Designing a nanobody against a bacterial DUF4258 protein

The target is a bacterial protein containing a DUF4258 domain, and the binder is a nanobody (VHH).

Target sequence: MNESCLSIKYTNHAIEFMAKRGITEEEVEFSILKGETIESYPEDKPFPSKLILTFVNGRPIHIVLARDEKSKKCFVVTAYEPTLDKFELNYKTRKRRL

Starting nanobody: QVQLQESGGGLVQAGGSLRLSCAASGRTFSDLSIGWFRQAPGKEREFVTAIGPGGGVLNYADSVKGRFTISRDNAKNTAYLQMNSLKPEDTAVYYCAGDDEGHLYNENAYDYWGQGTQVTVSS

This is the structural model for those sequences.
Amino acid sequence: MNESCLSIKYTNHAIEFMAKRGITEEEVEFSILKGETIESYPEDKPFPSKLILTFVNGRPIHIVLARDEKSKKCFVVTAYEPTLDKFELNYKTRKRRL
Amino acid sequence: QVQLQESGGGLVQAGGSLRLSCAASGRTFSDLSIGWFRQAPGKEREFVTAIGPGGGVLNYADSVKGRFTISRDNAKNTAYLQMNSLKPEDTAVYYCAGDDEGHLYNENAYDYWGQGTQVTVSS
Repeated sequence: MNESCLSIKYTNHAIEFMAKRGITEEEVEFSILKGETIESYPEDKPFPSKLILTFVNGRPIHIVLARDEKSKKCFVVTAYEPTLDKFELNYKTRKRRL
Repeated sequence: QVQLQESGGGLVQAGGSLRLSCAASGRTFSDLSIGWFRQAPGKEREFVTAIGPGGGVLNYADSVKGRFTISRDNAKNTAYLQMNSLKPEDTAVYYCAGDDEGHLYNENAYDYWGQGTQVTVSS
């Protein structure tokens, strides 16, 4: 994963979810730099987005990041800690609905 | 675990209005984003609109913008879809869905789904 962001903007929506999960902007920005893209959403509007997985101090973190490919501006859509009731042990594959 | 139940669907003439409700039980509704999706016969399910837990509207599909309004009442554990100026093209089964991860369009991220309510718009 080698895409870069010239700027990173947090929506109010993302801030609400980060606050509920105790996820800081530092952790998100670390995840953008070091994380693994595990899903892509090229049809997302206004810009395509992707799901990034990172572990910070052993804690799994998912980030949904939108990127304007022309300007290289990035927008954090949401961040959360994936759980094993929803994801397989690798935290990359969603479990089917039970 | 959350159970979602839609209501308010039915038959309406073109140009008319309907208000759909999405009632939640079992879990704190105020932690969820609520999305509305619809599926017309023979088509894939498509995003209509979504509202965040704080009441901010996240987006509307272009085909419904200006005609549909999403809202929520956290005290009643209910979200609403007000559908005005209905067109035959709006005929579909409408689903509400809940998501505590904050995704927008990714229907696979919505873990909680209602069974759907039919909206039929006649000319």

The target's site combines helical residues such as His13, Phe17 and Lys20, strand residues such as Tyr41, Val77 and Tyr80, and loops bearing Lys45, Lys86, Arg94 and Arg97. Numbering is sequential along each chain and follows no antibody scheme. Every structure and binding outcome here is computed rather than measured. Each variant changes the current lead, initially the starting nanobody, and is compared with it.

Variant 1. Asp31Leu in CDR1 comes with Asp111Pro in CDR3. Asp31 forms a salt bridge with target Lys20, while Asp111 pairs with target Lys86 and makes a backbone hydrogen bond to Arg97. This binder is predicted to underperform the current lead by a wide margin. It has no reliable pose. Losing two acids that face lysines is a plausible cause, though proline may also distort the loop.

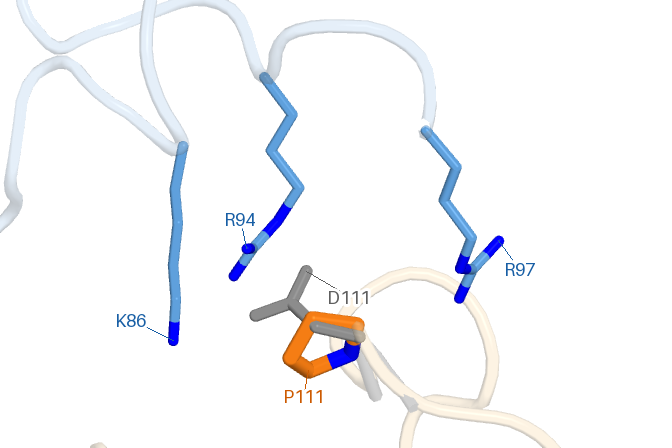
Asp111Pro laid onto the earlier pose near target Lys86, Arg94 and Arg97, with the old side chain gray, the new one orange and target residues blue. The close-ups each come from a single predicted structure, whose polar contacts are dashed; the text follows the consensus of the predictions, so the two can differ.

Variant 2. Tyr105Ile replaces a CDR3 ring that lies against target Asp44 and Lys45 and hydrogen-bonds to the Lys45 backbone. Predicted affinity decreases relative to the current lead. The binder cannot be placed with confidence, perhaps because isoleucine lacks both the reach and the hydroxyl of tyrosine.

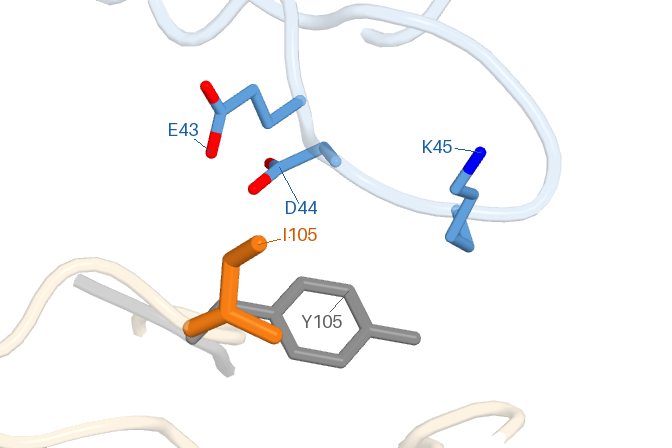
Tyr105Ile beside target Glu43, Asp44 and Lys45.

Variant 3. Gly52Ser adds a side chain in CDR2, where glycine only grazes target His13. The change greatly boosts predicted binding, and this becomes the current lead. Ser52 packs against His13 and hydrogen-bonds to it, and binder Gly54 gains a backbone hydrogen bond to target Glu16, although binder Asn106 stops packing against target Tyr41. A small hydroxyl side chain seems to fill a gap beside the imidazole and settle CDR2 on the helix.

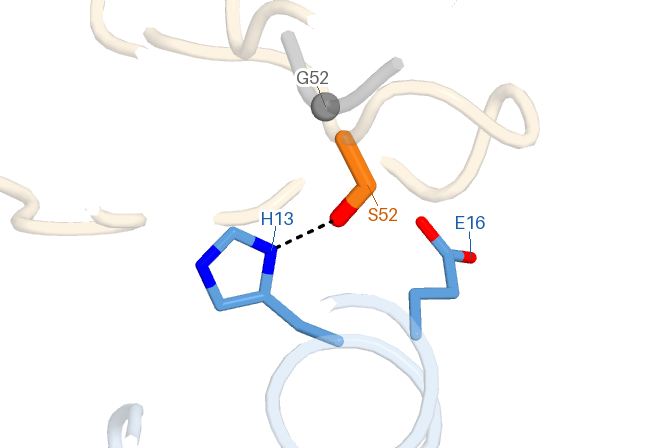
Gly52Ser with target His13 and Glu16.

Variant 4. Leu104Val and Asn108Arg both fall in CDR3. In the current lead, Leu104 has no persistent target contact, and Asn108 makes a backbone hydrogen bond to target Arg97. Of the two designs, the better predicted binder is the variant, so both changes carry forward. Arg108 keeps that bond and forms a salt bridge with target Glu39, though it sits near the like charge of Arg94. Val104 just brushes target His13 and Val77. Binder His103 gains packing against target Tyr41 and Val64, while Ser52 loses its packing against His13. The gain cannot be assigned to either change alone.

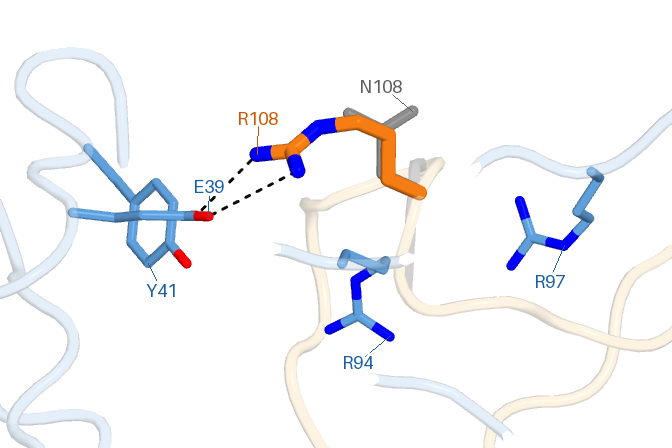
Asn108Arg among target Glu39, Tyr41, Arg94 and Arg97.

Variant 5. Asn59Gln in CDR2 accompanies Gly102Asp in CDR3. Asn59 lightly touches target Lys45, and the Gly102 backbone hydrogen-bonds to target His13. This binder is expected to fall far short of the current lead. No dependable pose emerges. There may be no room for a side chain at 102, but Gln59 could contribute too.

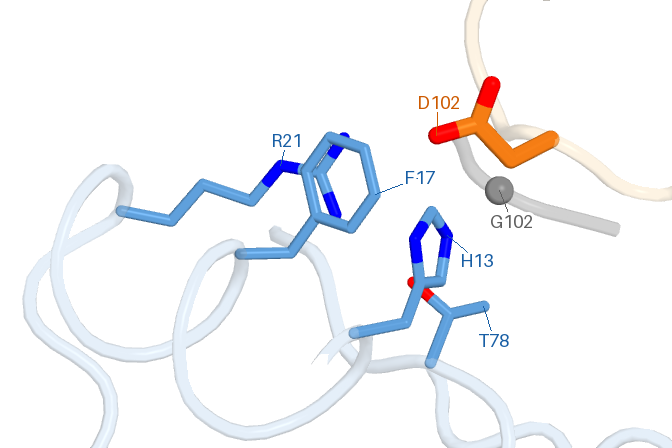
Gly102Asp near target His13, Phe17, Arg21 and Thr78.

Variant 6. Asp99Asn and Val104Ile alter two CDR3 residues with marginal contacts, Asp99 to target Phe17 and Val104 to target His13 and Val77. Modelled affinity increases, and the variant takes over as the current lead. Ile104 packs against Val77, while Asn99 makes no lasting contact. Binder Ser52 packs against His13 again, and His103 loses target Val64. The extra carbon of isoleucine plausibly improves the hydrophobic fit, although removing the charge at 99 may also matter.

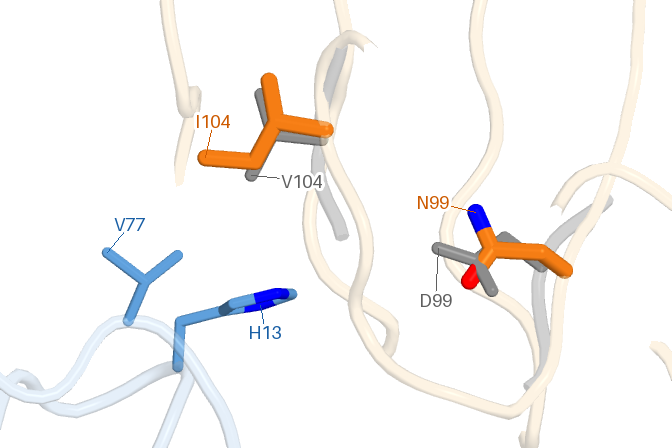
Val104Ile and Asp99Asn with target His13 and Val77.

Variant 7. Asp31Glu lengthens the CDR1 acid paired with target Lys20. Alongside it, Glu101Leu replaces a CDR3 acid that bridges target Lys86 and Arg94, rests against Tyr80 and bonds through its backbone to Thr78. Together they sharply reduce predicted binding. Leu101 keeps the Thr78 and Tyr80 contacts but cannot form salt bridges, and Glu31 scarcely reaches Lys20. Binder Ser52 and His103 also lose packing against target His13 and Tyr41, respectively. The lost charge pairs probably explain the drop, in unknown proportions.

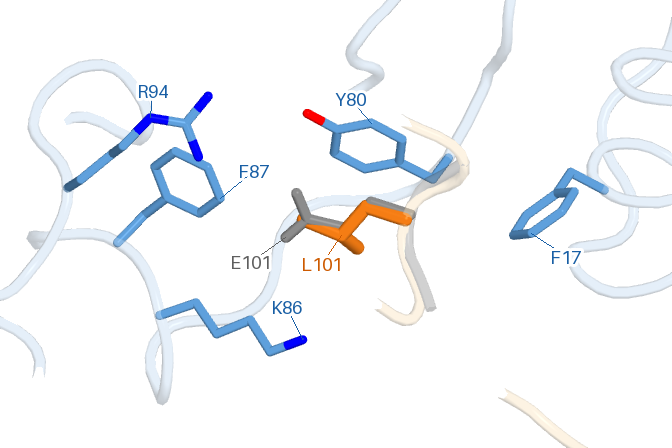
Glu101Leu among target Phe17, Tyr80, Lys86, Phe87 and Arg94.

Variant 8. Arg108Ser replaces the CDR3 arginine that pairs with target Glu39, lies near Arg94 and makes a backbone bond to Arg97. Neither design is clearly the better predicted binder, so Arg108 stays. Ser108 retains the backbone bond, binder His103 gains a hydrogen bond to Arg94, and Ser52 loses its packing against target His13. The Glu39 salt bridge appears dispensable, perhaps because repulsion from Arg94 offsets it.

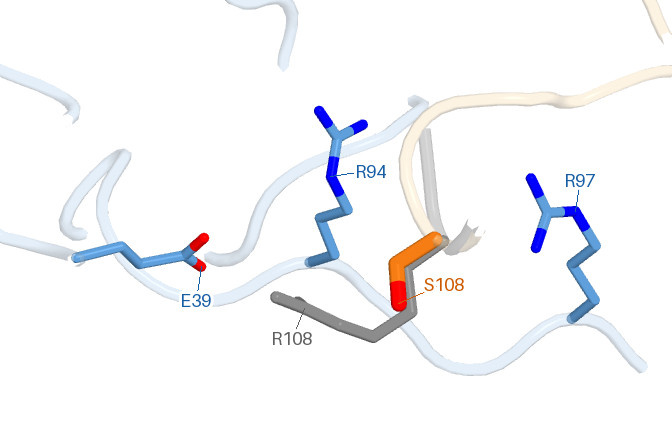
Arg108Ser with target Glu39, Arg94 and Arg97.

Variant 9. Leu58Ile in CDR2 is paired with Ala109Val in CDR3. Leu58 packs against target His13, and Ala109 only skims target Arg94 and Arg97. This binder is predicted to do much worse than the current lead. Ile58 has little contact with His13, while Val109 now presses against target Tyr41 and Arg94. Either weaker cover of His13 or crowding at 109 could be responsible, so added contact need not mean a better fit.

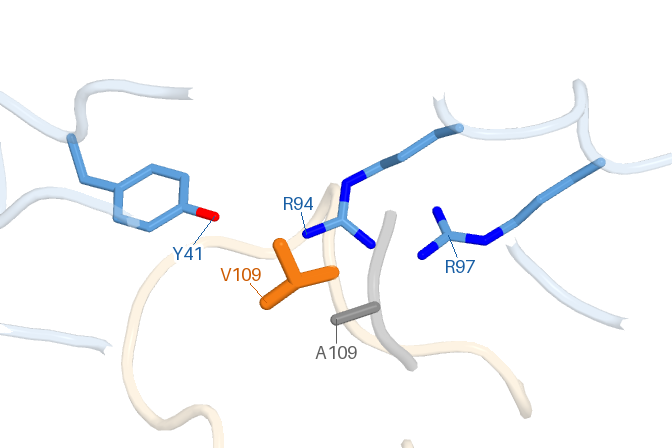
Ala109Val near target Tyr41, Arg94 and Arg97.

Variant 10. Tyr105Val exchanges the CDR3 ring that rests on target Asp44 and Lys45 and bonds to the Lys45 backbone. Computed affinity drops steeply relative to the current lead. Val105 keeps only a faint contact with Asp44. Binder Asp62 gains a salt bridge to Lys45 and Asn106 packs against target Tyr41, but these do not compensate. As with isoleucine, a branched aliphatic side chain seems unable to replace tyrosine's ring and hydroxyl.

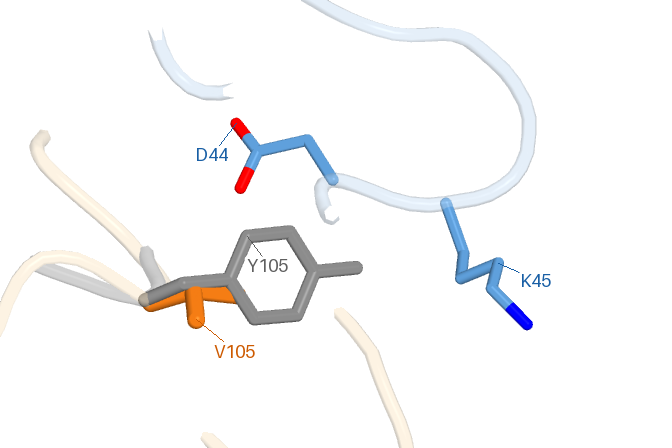
Tyr105Val beside target Asp44 and Lys45.

Variant 11. Ser52Phe replaces the CDR2 serine that packs against and hydrogen-bonds to target His13. With it, Arg108Asn reverts the CDR3 residue that engages target Glu39 and Arg97. The pair reduces predicted binding. Phe52 packs against His13 without the hydrogen bond, and Asn108 only brushes target Arg94. Binder Leu58 loses its packing against His13, Gly102 its bond to His13, and Gly54 its bond to target Glu16. Since position 108 tolerates serine, the likelier cause is the bulky ring displacing its neighbours from the helix.

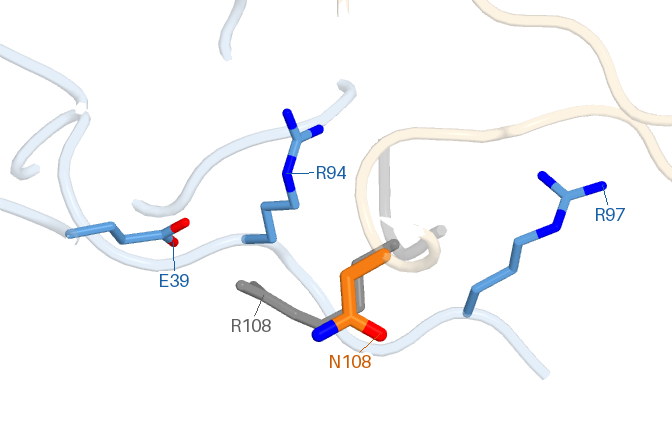
Arg108Asn with target Glu39, Arg94 and Arg97.

Variant 12. Leu58Arg in CDR2 and Gly102Tyr in CDR3 change two residues that hold target His13, one by packing and the other by a backbone hydrogen bond. The current lead is by far the better predicted binder. The variant has no trustworthy pose. Tyrosine may not fit at 102, and arginine puts a charge where leucine offers a nonpolar surface.

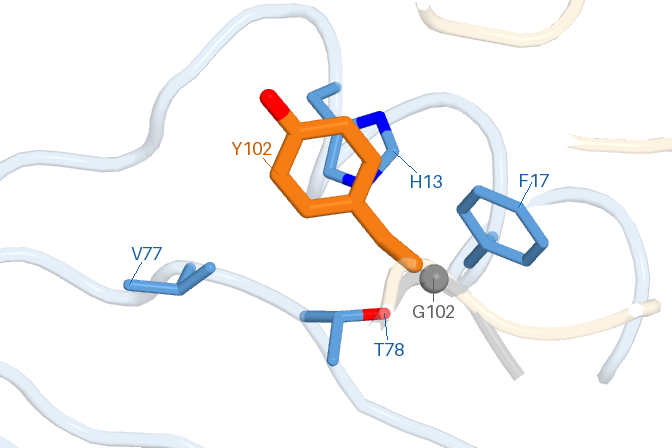
Gly102Tyr laid onto the earlier pose near target His13, Phe17, Val77 and Thr78.

Variant 13. Ser52Thr adds a methyl group to the CDR2 partner of target His13, and Tyr105Glu replaces the CDR3 ring on target Asp44 and Lys45. This binder is expected to trail the current lead badly. Its placement is uncertain. Losing the tyrosine could suffice, and glutamate may be repelled by Asp44, so this says little about threonine at 52.

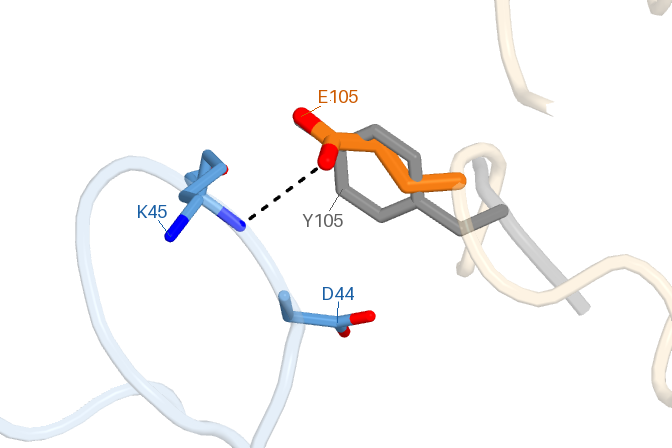
Tyr105Glu beside target Asp44 and Lys45.

Variant 14. Ser33Gly removes a CDR1 side chain that makes only glancing contact with target His13 and Phe17. Predicted affinity falls far below that of the current lead. No convincing pose results. Such slight contacts do not explain the loss, though serine may help hold the binder's loops in shape.

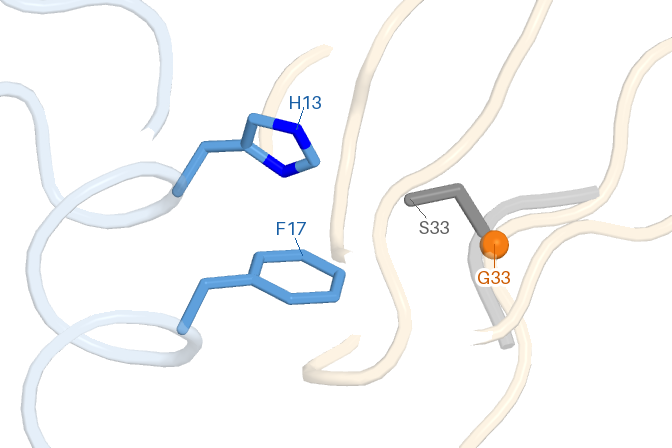
Ser33Gly laid onto the earlier pose near target His13 and Phe17.

Variant 15. His103Asp replaces a CDR3 ring that packs against target Tyr41 and Tyr80 and hydrogen-bonds to Tyr80. The change strongly reduces modelled binding. The binder has no well-defined pose. Aspartate probably loses the ring packing and puts a charge in a largely aromatic and hydrophobic pocket, even though target Arg94 is nearby.

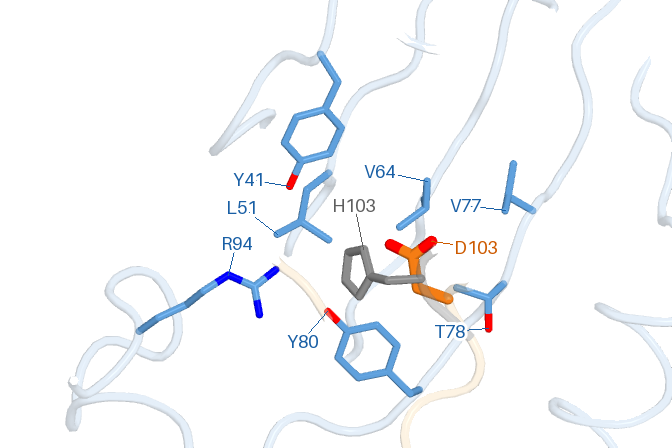
His103Asp among target Tyr41, Leu51, Val64, Val77, Thr78, Tyr80 and Arg94.

Variant 16. Gly102Gln and Tyr105Asp alter the CDR3 glycine bonded to target His13 and the tyrosine lying on target Asp44 and Lys45. Of the two designs, the current lead is predicted to bind much better. The variant cannot be positioned reliably. Loss of the tyrosine and crowding at 102 are both plausible causes.

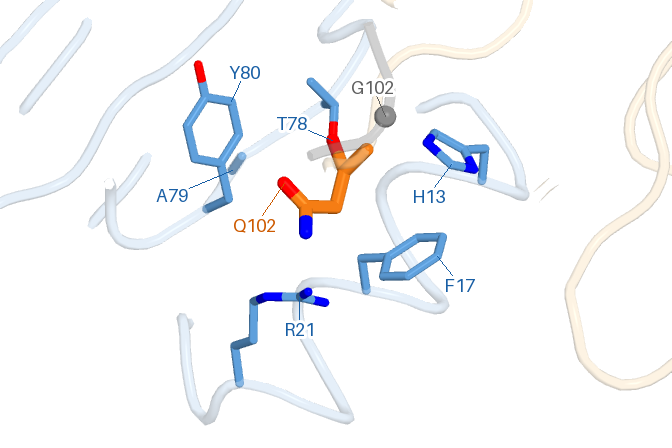
Gly102Gln near target His13, Phe17, Arg21, Thr78, Ala79 and Tyr80.

The best design overall is variant 6, which carries Gly52Ser, Asp99Asn, Leu104Ile and Asn108Arg. It is predicted to bind far better than the starting nanobody, with a confidently modelled interface.

Final nanobody: QVQLQESGGGLVQAGGSLRLSCAASGRTFSDLSIGWFRQAPGKEREFVTAISPGGGVLNYADSVKGRFTISRDNAKNTAYLQMNSLKPEDTAVYYCAGNDEGHIYNERAYDYWGQGTQVTVSS

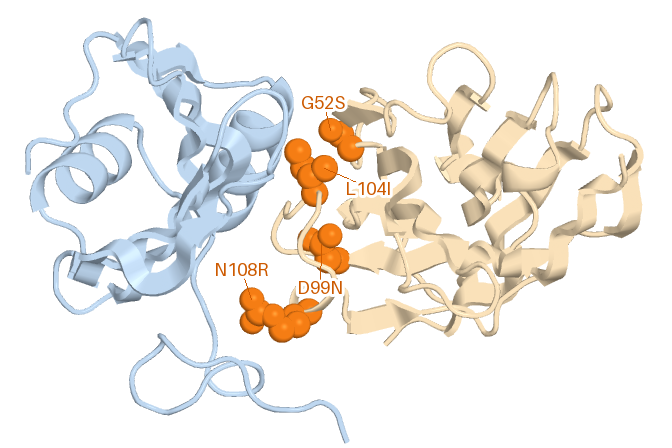
The final complex, with the target pale blue, the binder pale orange and the side chains that differ from the start as orange spheres.

The predictions favor a close fit around target His13, with a small hydrogen-bonding serine at binder position 52, supported by Leu58 and Gly102. In CDR3 they favor rings with a polar group: His103 against target Tyr41 and Tyr80, and Tyr105 against target Asp44 and Lys45. Isoleucine at 104 appears to suit target Val77. The favored design also meets the target's basic residues with acids, Asp31 for Lys20, Asp100 and Asp111 for Lys86, and Glu101 for Lys86 and Arg94. Position 108 is more forgiving, accepting serine or arginine.

The clearest things to avoid, each tested alone, are isoleucine or valine at 105, aspartate at 103 and glycine at 33. The predictions also disfavor a bulky ring at 52, a side chain at 102 and loss of the acids at 31, 101 or 111, though that evidence comes only from paired changes.